# Designing a minibinder against a Burkholderiales ester cyclase

A tryptophan at the very start of the chain was the landmark of this site on an ester cyclase from Burkholderiales. It lay beside a strand whose backbone was available for pairing with a 90-residue minibinder.

Target sequence, possibly a single domain of the protein: MWHTFEQVLRPALSGLRVELHEQLCDGDKVTTRKTIHGVHTGTLAGIAATGRKVAIDAIDIVRVRDGRYVEHWGLNTLQATLAGLRT

Starting binder: SIVVRKKDGTVVIPIDKEKIKEVKRYRRKNLDLYELIFKDQEDEDDPERVRIGLEEIGGEEYLSIRIYYKNGKTFDRHFLLEDVVEVRLD

Predicted complex (target, then binder):
């Protein structure tokens, strides 16, 4: 599975959990629809911990060749989530 | 347009150059990389910033293209870096 933002999110979110909604394969592409859950307990993109629950939605498409991810297309709501934490 | 030339073909990602306010260019690993800042637009669905850079994911290195939209959405593209020969703006 494509590890969307794991390096950025792991130090900032407690209880980080990926909820897998769908995974579809067609030819050399795998599509994953998921929600990344956690509690905002560390600094995230410059935003001090708020203690709030976050849910980041993502759709990722990867092209696989010889067991490696050679391309990726992604859409996610990280920036909208960050904006919500500032309010 | 953003042009990504790979060993086995070329990918063209359309962008509206007339909407670009600023282009920052830098080099990493013998590639030209870019940050694009867009003019203020009234449409919330217009891009505001594009970052073309490098990113390590799952132990592999990628060319990363991130398109940040005013409405809070982000579109991402990644290409396995070893497959990338050149990146340019046309």

All structures were computed, and each effect on binding was judged from a model of the interface rather than measured.

At the start, the binder's seventh strand ran along the target, with binder residues Gly72, Thr74, Asp76, His78 and Leu80 making backbone hydrogen bonds to target residues Ala80, Asn76, Gly74, His72 and Val70, respectively. The binder's Ile57, Tyr62 and His78 gathered around the landmark tryptophan, Trp2. Salt bridges joined the binder's Lys6 and Arg77 to the target's Glu71, its Glu60 and Glu82 to Arg68, and its Asp83 to Arg65.

Every edit was made in the binder, and each variant was built on, and compared with, the best design so far.

## Leu33Gly

Leu33Gly was predicted to be highly damaging. Leu33, in the fourth strand, had no consistent contact with the target, yet with glycine there the complex could not be modelled reliably. Glycine removes a hydrophobic side chain and favors strands poorly, so the edit may have undermined the binder's own fold.

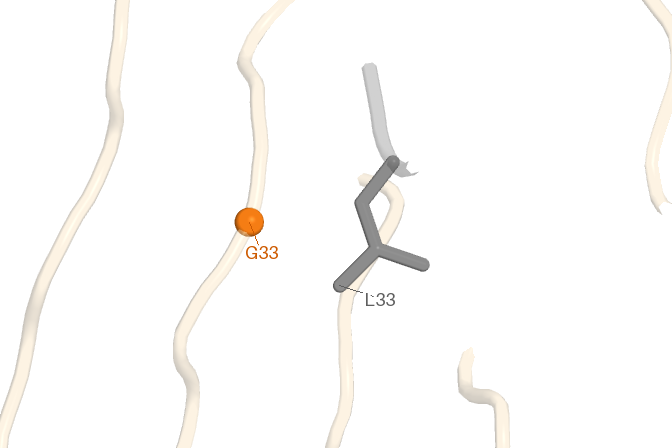
Leu33Gly is overlaid on the earlier design's pose, with the old side chain gray and the new residue orange; target residues, blue in these close-ups, are too distant to appear. The close-ups each come from a single predicted structure, whose polar contacts are dashed; some don't hold up in repeat predictions, and the text doesn't count them.

## Arg77Lys

With Arg77Lys, the binder was predicted to bind much more weakly. In the seventh strand, arginine had rested against the target's Trp73 and formed a salt bridge with Glu71. Lysine kept the tryptophan contact but lost the bridge. Positive charge alone was evidently insufficient, perhaps because reaching the glutamate took arginine's longer, broader side chain.

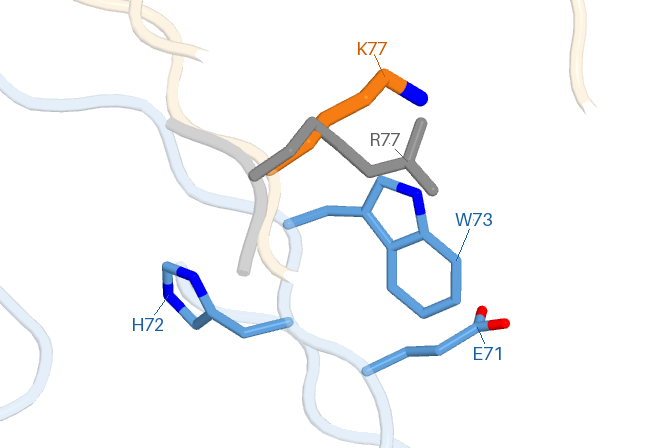
Arg77Lys is shown with the target's Glu71, His72 and Trp73.

## Leu80Glu

Leu80Glu was expected to hurt severely. Leucine, at the end of the seventh strand, had lain against the target's Val70 as well as pairing with its backbone. The glutamate variant yielded no trustworthy pose. A carboxylate would plausibly suit that nonpolar neighbor badly, especially with the binder's Glu82 and Asp83 close by.

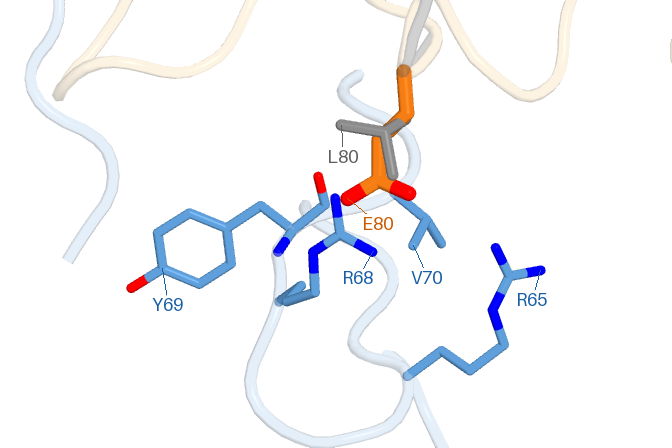
Leu80Glu is superimposed on the earlier design's pose, near the target's Arg65, Arg68, Tyr69 and Val70.

## Leu80Arg

Leu80Arg ranked far worse. Arginine preserved both the backbone bond and the packing with the target's Val70, but it also pressed against the target's Arg68. Repulsion between these positive charges probably outweighed a new hydrogen bond from the binder's Asp76 to the target's Asn76.

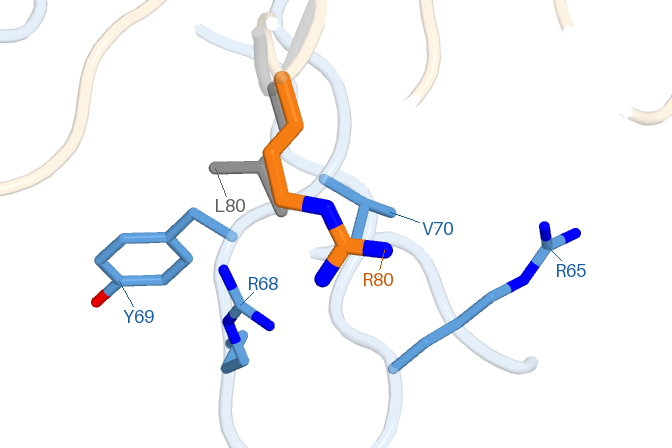
Leu80Arg appears alongside the target's Arg65, Arg68, Tyr69 and Val70.

## Leu80Phe

Leu80Phe was predicted to be harmful. Phenylalanine met the target's Val70 as leucine had, but the binder's Glu60 and Glu82 both lost their salt bridges to the target's Arg68. The ring may have disturbed this neighboring charged cluster.

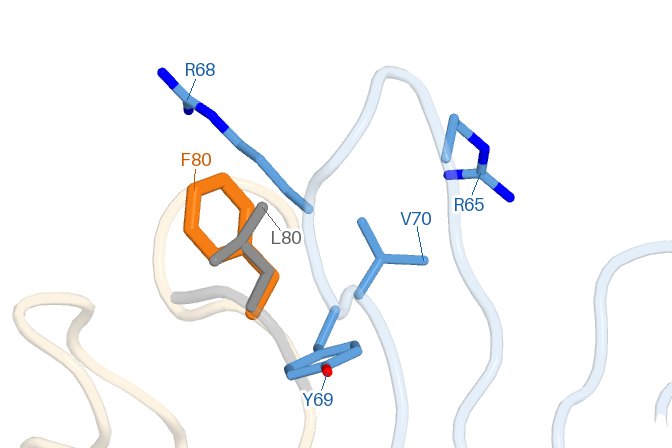
Leu80Phe is drawn with the target's Arg65, Arg68, Tyr69 and Val70.

## His78Trp

The His78Trp variant ranked much worse. Histidine, in the seventh strand, had touched the target's Trp2 and His72 and bonded to the latter through both backbone and side chain. Tryptophan retained all this and also reached the target's Tyr69 and Glu71. However, the binder's Ile57 and Tyr62 lost touch with Trp2, suggesting that the larger ring crowded out its neighbors.

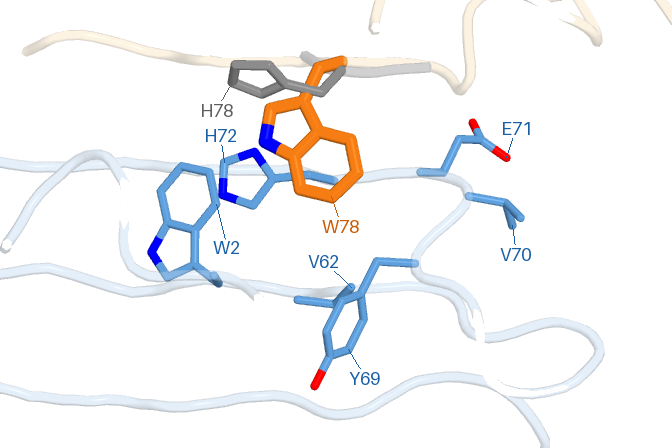
His78Trp is shown among the target's Trp2, Val62, Tyr69, Val70, Glu71 and His72.

## Arg66Tyr

Arg66Tyr was expected to help, and was carried forward in the best design so far. Arginine, in the sixth strand, had made no lasting target contact, and tyrosine only grazed the target's His3. Elsewhere, the binder's Asp76 gained a hydrogen bond to the backbone of the target's Gly74. These small changes left the gain largely unexplained, although tyrosine favors strands and may have steadied the sheet.

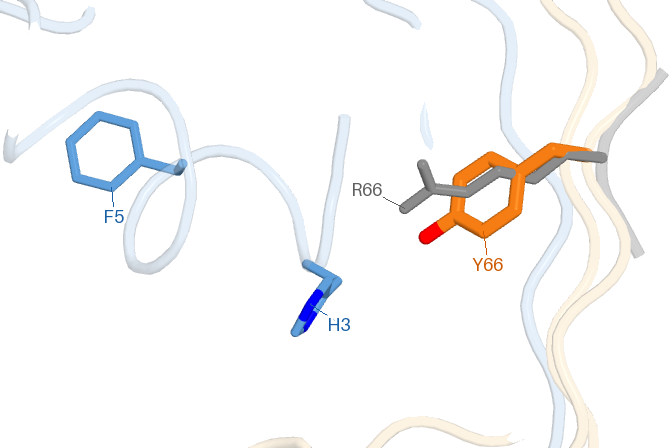
Arg66Tyr is pictured near the target's His3 and Phe5.

## Leu80Trp

Leu80Trp was predicted to be tolerated, with no clear gain, so leucine stayed. Tryptophan kept leucine's contacts with the target's Val70 and added packing against Arg68, while the binder's Glu82 lost its bridge to that arginine. Aromatic rings pair well with arginine, so the new contact may have offset the loss. Bulk alone therefore seemed a poor explanation for the phenylalanine result.

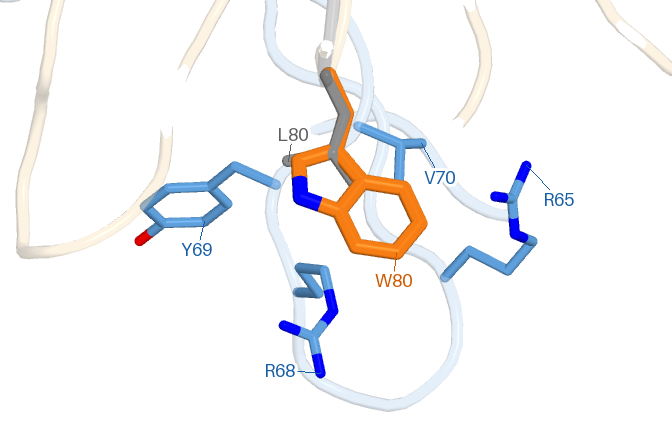
Leu80Trp sits beside the target's Arg65, Arg68, Tyr69 and Val70.

## Asp76Glu

Asp76Glu ranked about the same and was not kept. In the seventh strand, aspartate had lain against the target's Gly74 and bonded to its backbone through both main chain and side chain. The longer glutamate preserved the pairing and packing, touched the target's His72, and moved its side-chain bond to the target's Asn76. This looked like an even trade.

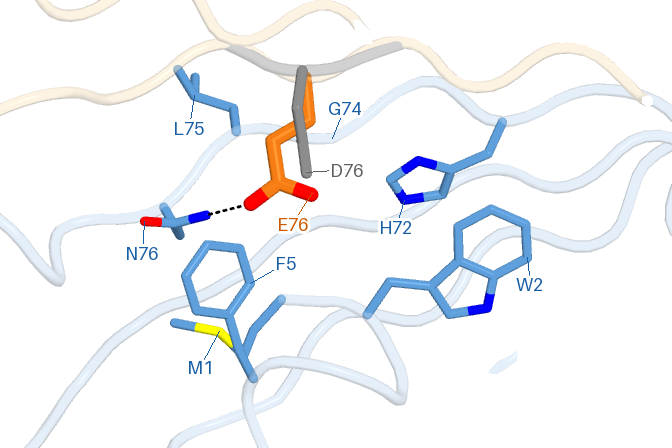
Asp76Glu is shown with nearby target residues, including Trp2, His72, Gly74 and Asn76.

## Arg77Leu

Arg77Leu was predicted to be very harmful. In the best design so far, arginine bonded to the backbone of the target's His72 in addition to engaging Glu71 and Trp73. With leucine, no dependable pose emerged. A nonpolar side chain could supply neither the salt bridge nor the hydrogen bond, which probably explained the result.

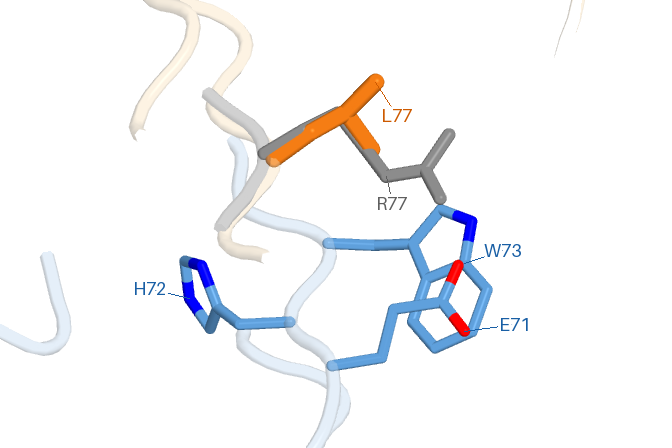
Arg77Leu is laid over the earlier design's pose, beside the target's Glu71, His72 and Trp73.

## Glu56Leu

Glu56Leu was expected to hurt. Glutamate, in the fifth strand, had no regular partner on the target, and leucine merely brushed the target's His3. The contacts did not account for the decline.

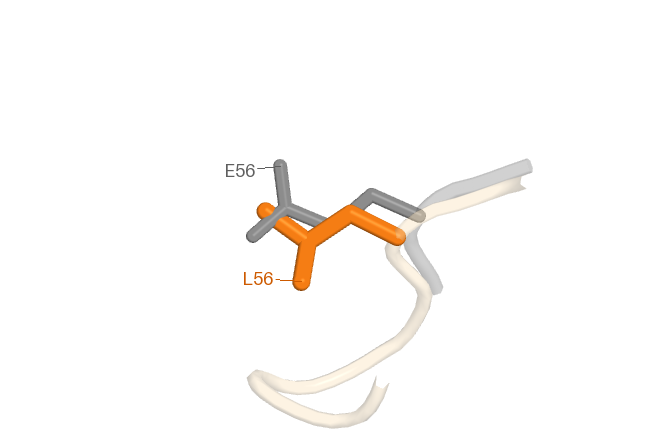
Glu56Leu is shown with no target residue near enough to draw.

## His78Asn

The His78Asn variant was predicted to bind more weakly. Asparagine reproduced histidine's hydrogen bonds and packing with the target's His72 but no longer reached Trp2. Taken with the tryptophan variant, this suggested a need for a ring large enough to touch Trp2 without displacing its other partners.

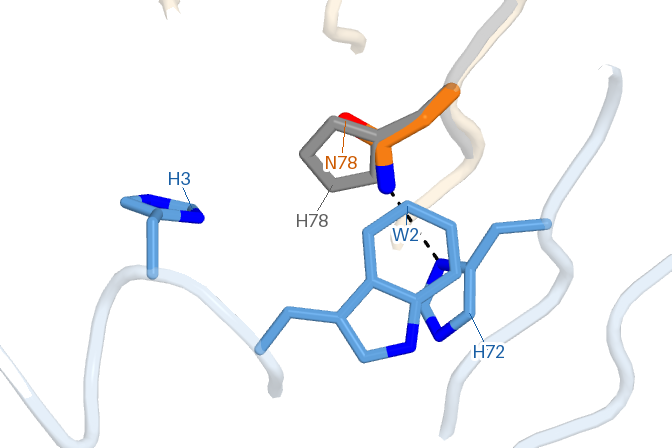
His78Asn appears with the target's Trp2, His3 and His72.

## Arg77Asn

Arg77Asn ranked worse. Asparagine still touched the target's Trp73 but lost the Glu71 salt bridge and the bond to the His72 backbone. The binder's His78 also slipped off the target's Trp2, while its Asp76 gained a hydrogen bond to His72. The missing bridge was again a likely cause, though it did not explain why asparagine cost less than lysine had.

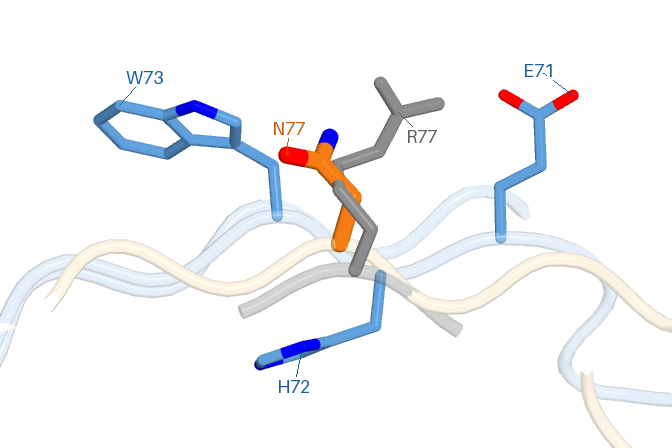
Arg77Asn is drawn next to the target's Glu71, His72 and Trp73.

## Glu55Gln

Glu55Gln was predicted to be damaging. Glutamate, in the fifth strand, had rested on the target's His3, and glutamine added a hydrogen bond to that contact. The binder's Tyr62 also picked up packing against the target's Tyr69, but its His78 lost the side-chain bond to His72. That central bond may have been worth more than the additions.

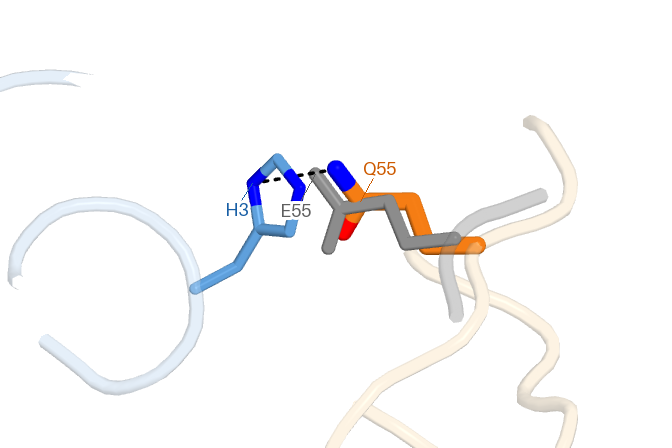
Glu55Gln is pictured with the target's His3.

## Lys73Asn

Lys73Asn was predicted to be harmless but brought no benefit, and was set aside. Lysine, early in the seventh strand, had only skimmed the target's Leu75 and Asn76. Asparagine did likewise and also brushed Thr77, so the positive charge appeared dispensable.

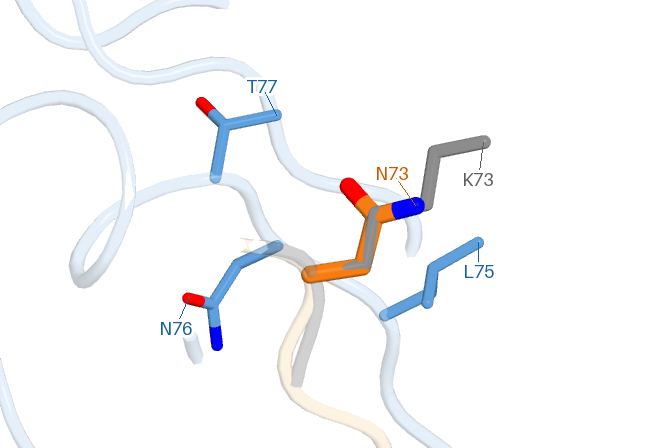
Lys73Asn is shown near the target's Leu75, Asn76 and Thr77.

## Lys73Leu

Lys73Leu was predicted to be advantageous and was kept. Leucine made the same glancing contacts as asparagine had, with the target's Leu75, Asn76 and Thr77, so neither these contacts nor the loss of charge explained the gain. A nonpolar side chain may have suited the neighborhood of Leu75, or stabilized the binder's strand.

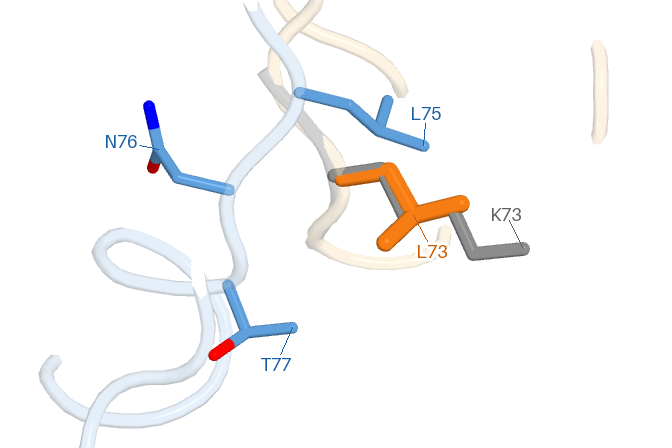
Lys73Leu lies alongside the target's Leu75, Asn76 and Thr77.

## The final design

The best design overall was Arg66Tyr/Lys73Leu. It ranked far better than the start, and its interface was predicted with confidence.

Final binder: SIVVRKKDGTVVIPIDKEKIKEVKRYRRKNLDLYELIFKDQEDEDDPERVRIGLEEIGGEEYLSIYIYYKNGLTFDRHFLLEDVVEVRLD

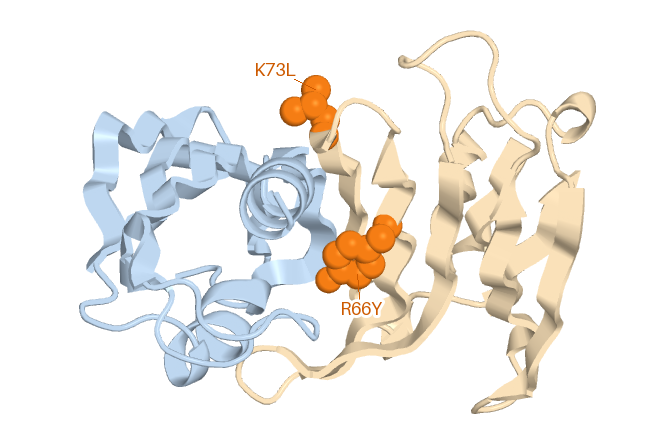
The final complex has the target in pale blue and the binder in pale orange, with the side chains changed from the start as orange spheres.

## What this target wants

The predictions favored a binder strand paired along the target from Val70 to Asn76, with particular side chains at its center. Binder position 77 needed arginine, bridging to the target's Glu71 and resting on Trp73; lysine, leucine and asparagine all fell short. Position 78 preferred histidine, bonding to the target's His72 while sharing Trp2 with the binder's Ile57 and Tyr62. Position 80 suited leucine or tryptophan against the target's Val70, but not phenylalanine or the charged residues tried. Position 76 accepted either acidic residue. The binder's Glu60, Glu82 and Asp83 complemented the target's Arg68 and Arg65, although they were never edited.

The predicted gains came at the margins, from tyrosine at binder position 66 and leucine at 73. The models argued against crowding the target's Trp2, putting positive charge beside its Arg68, or treating residues with little or no target contact as free to change, since the binder's Leu33, Glu55 and Glu56 each ranked above the replacement tried.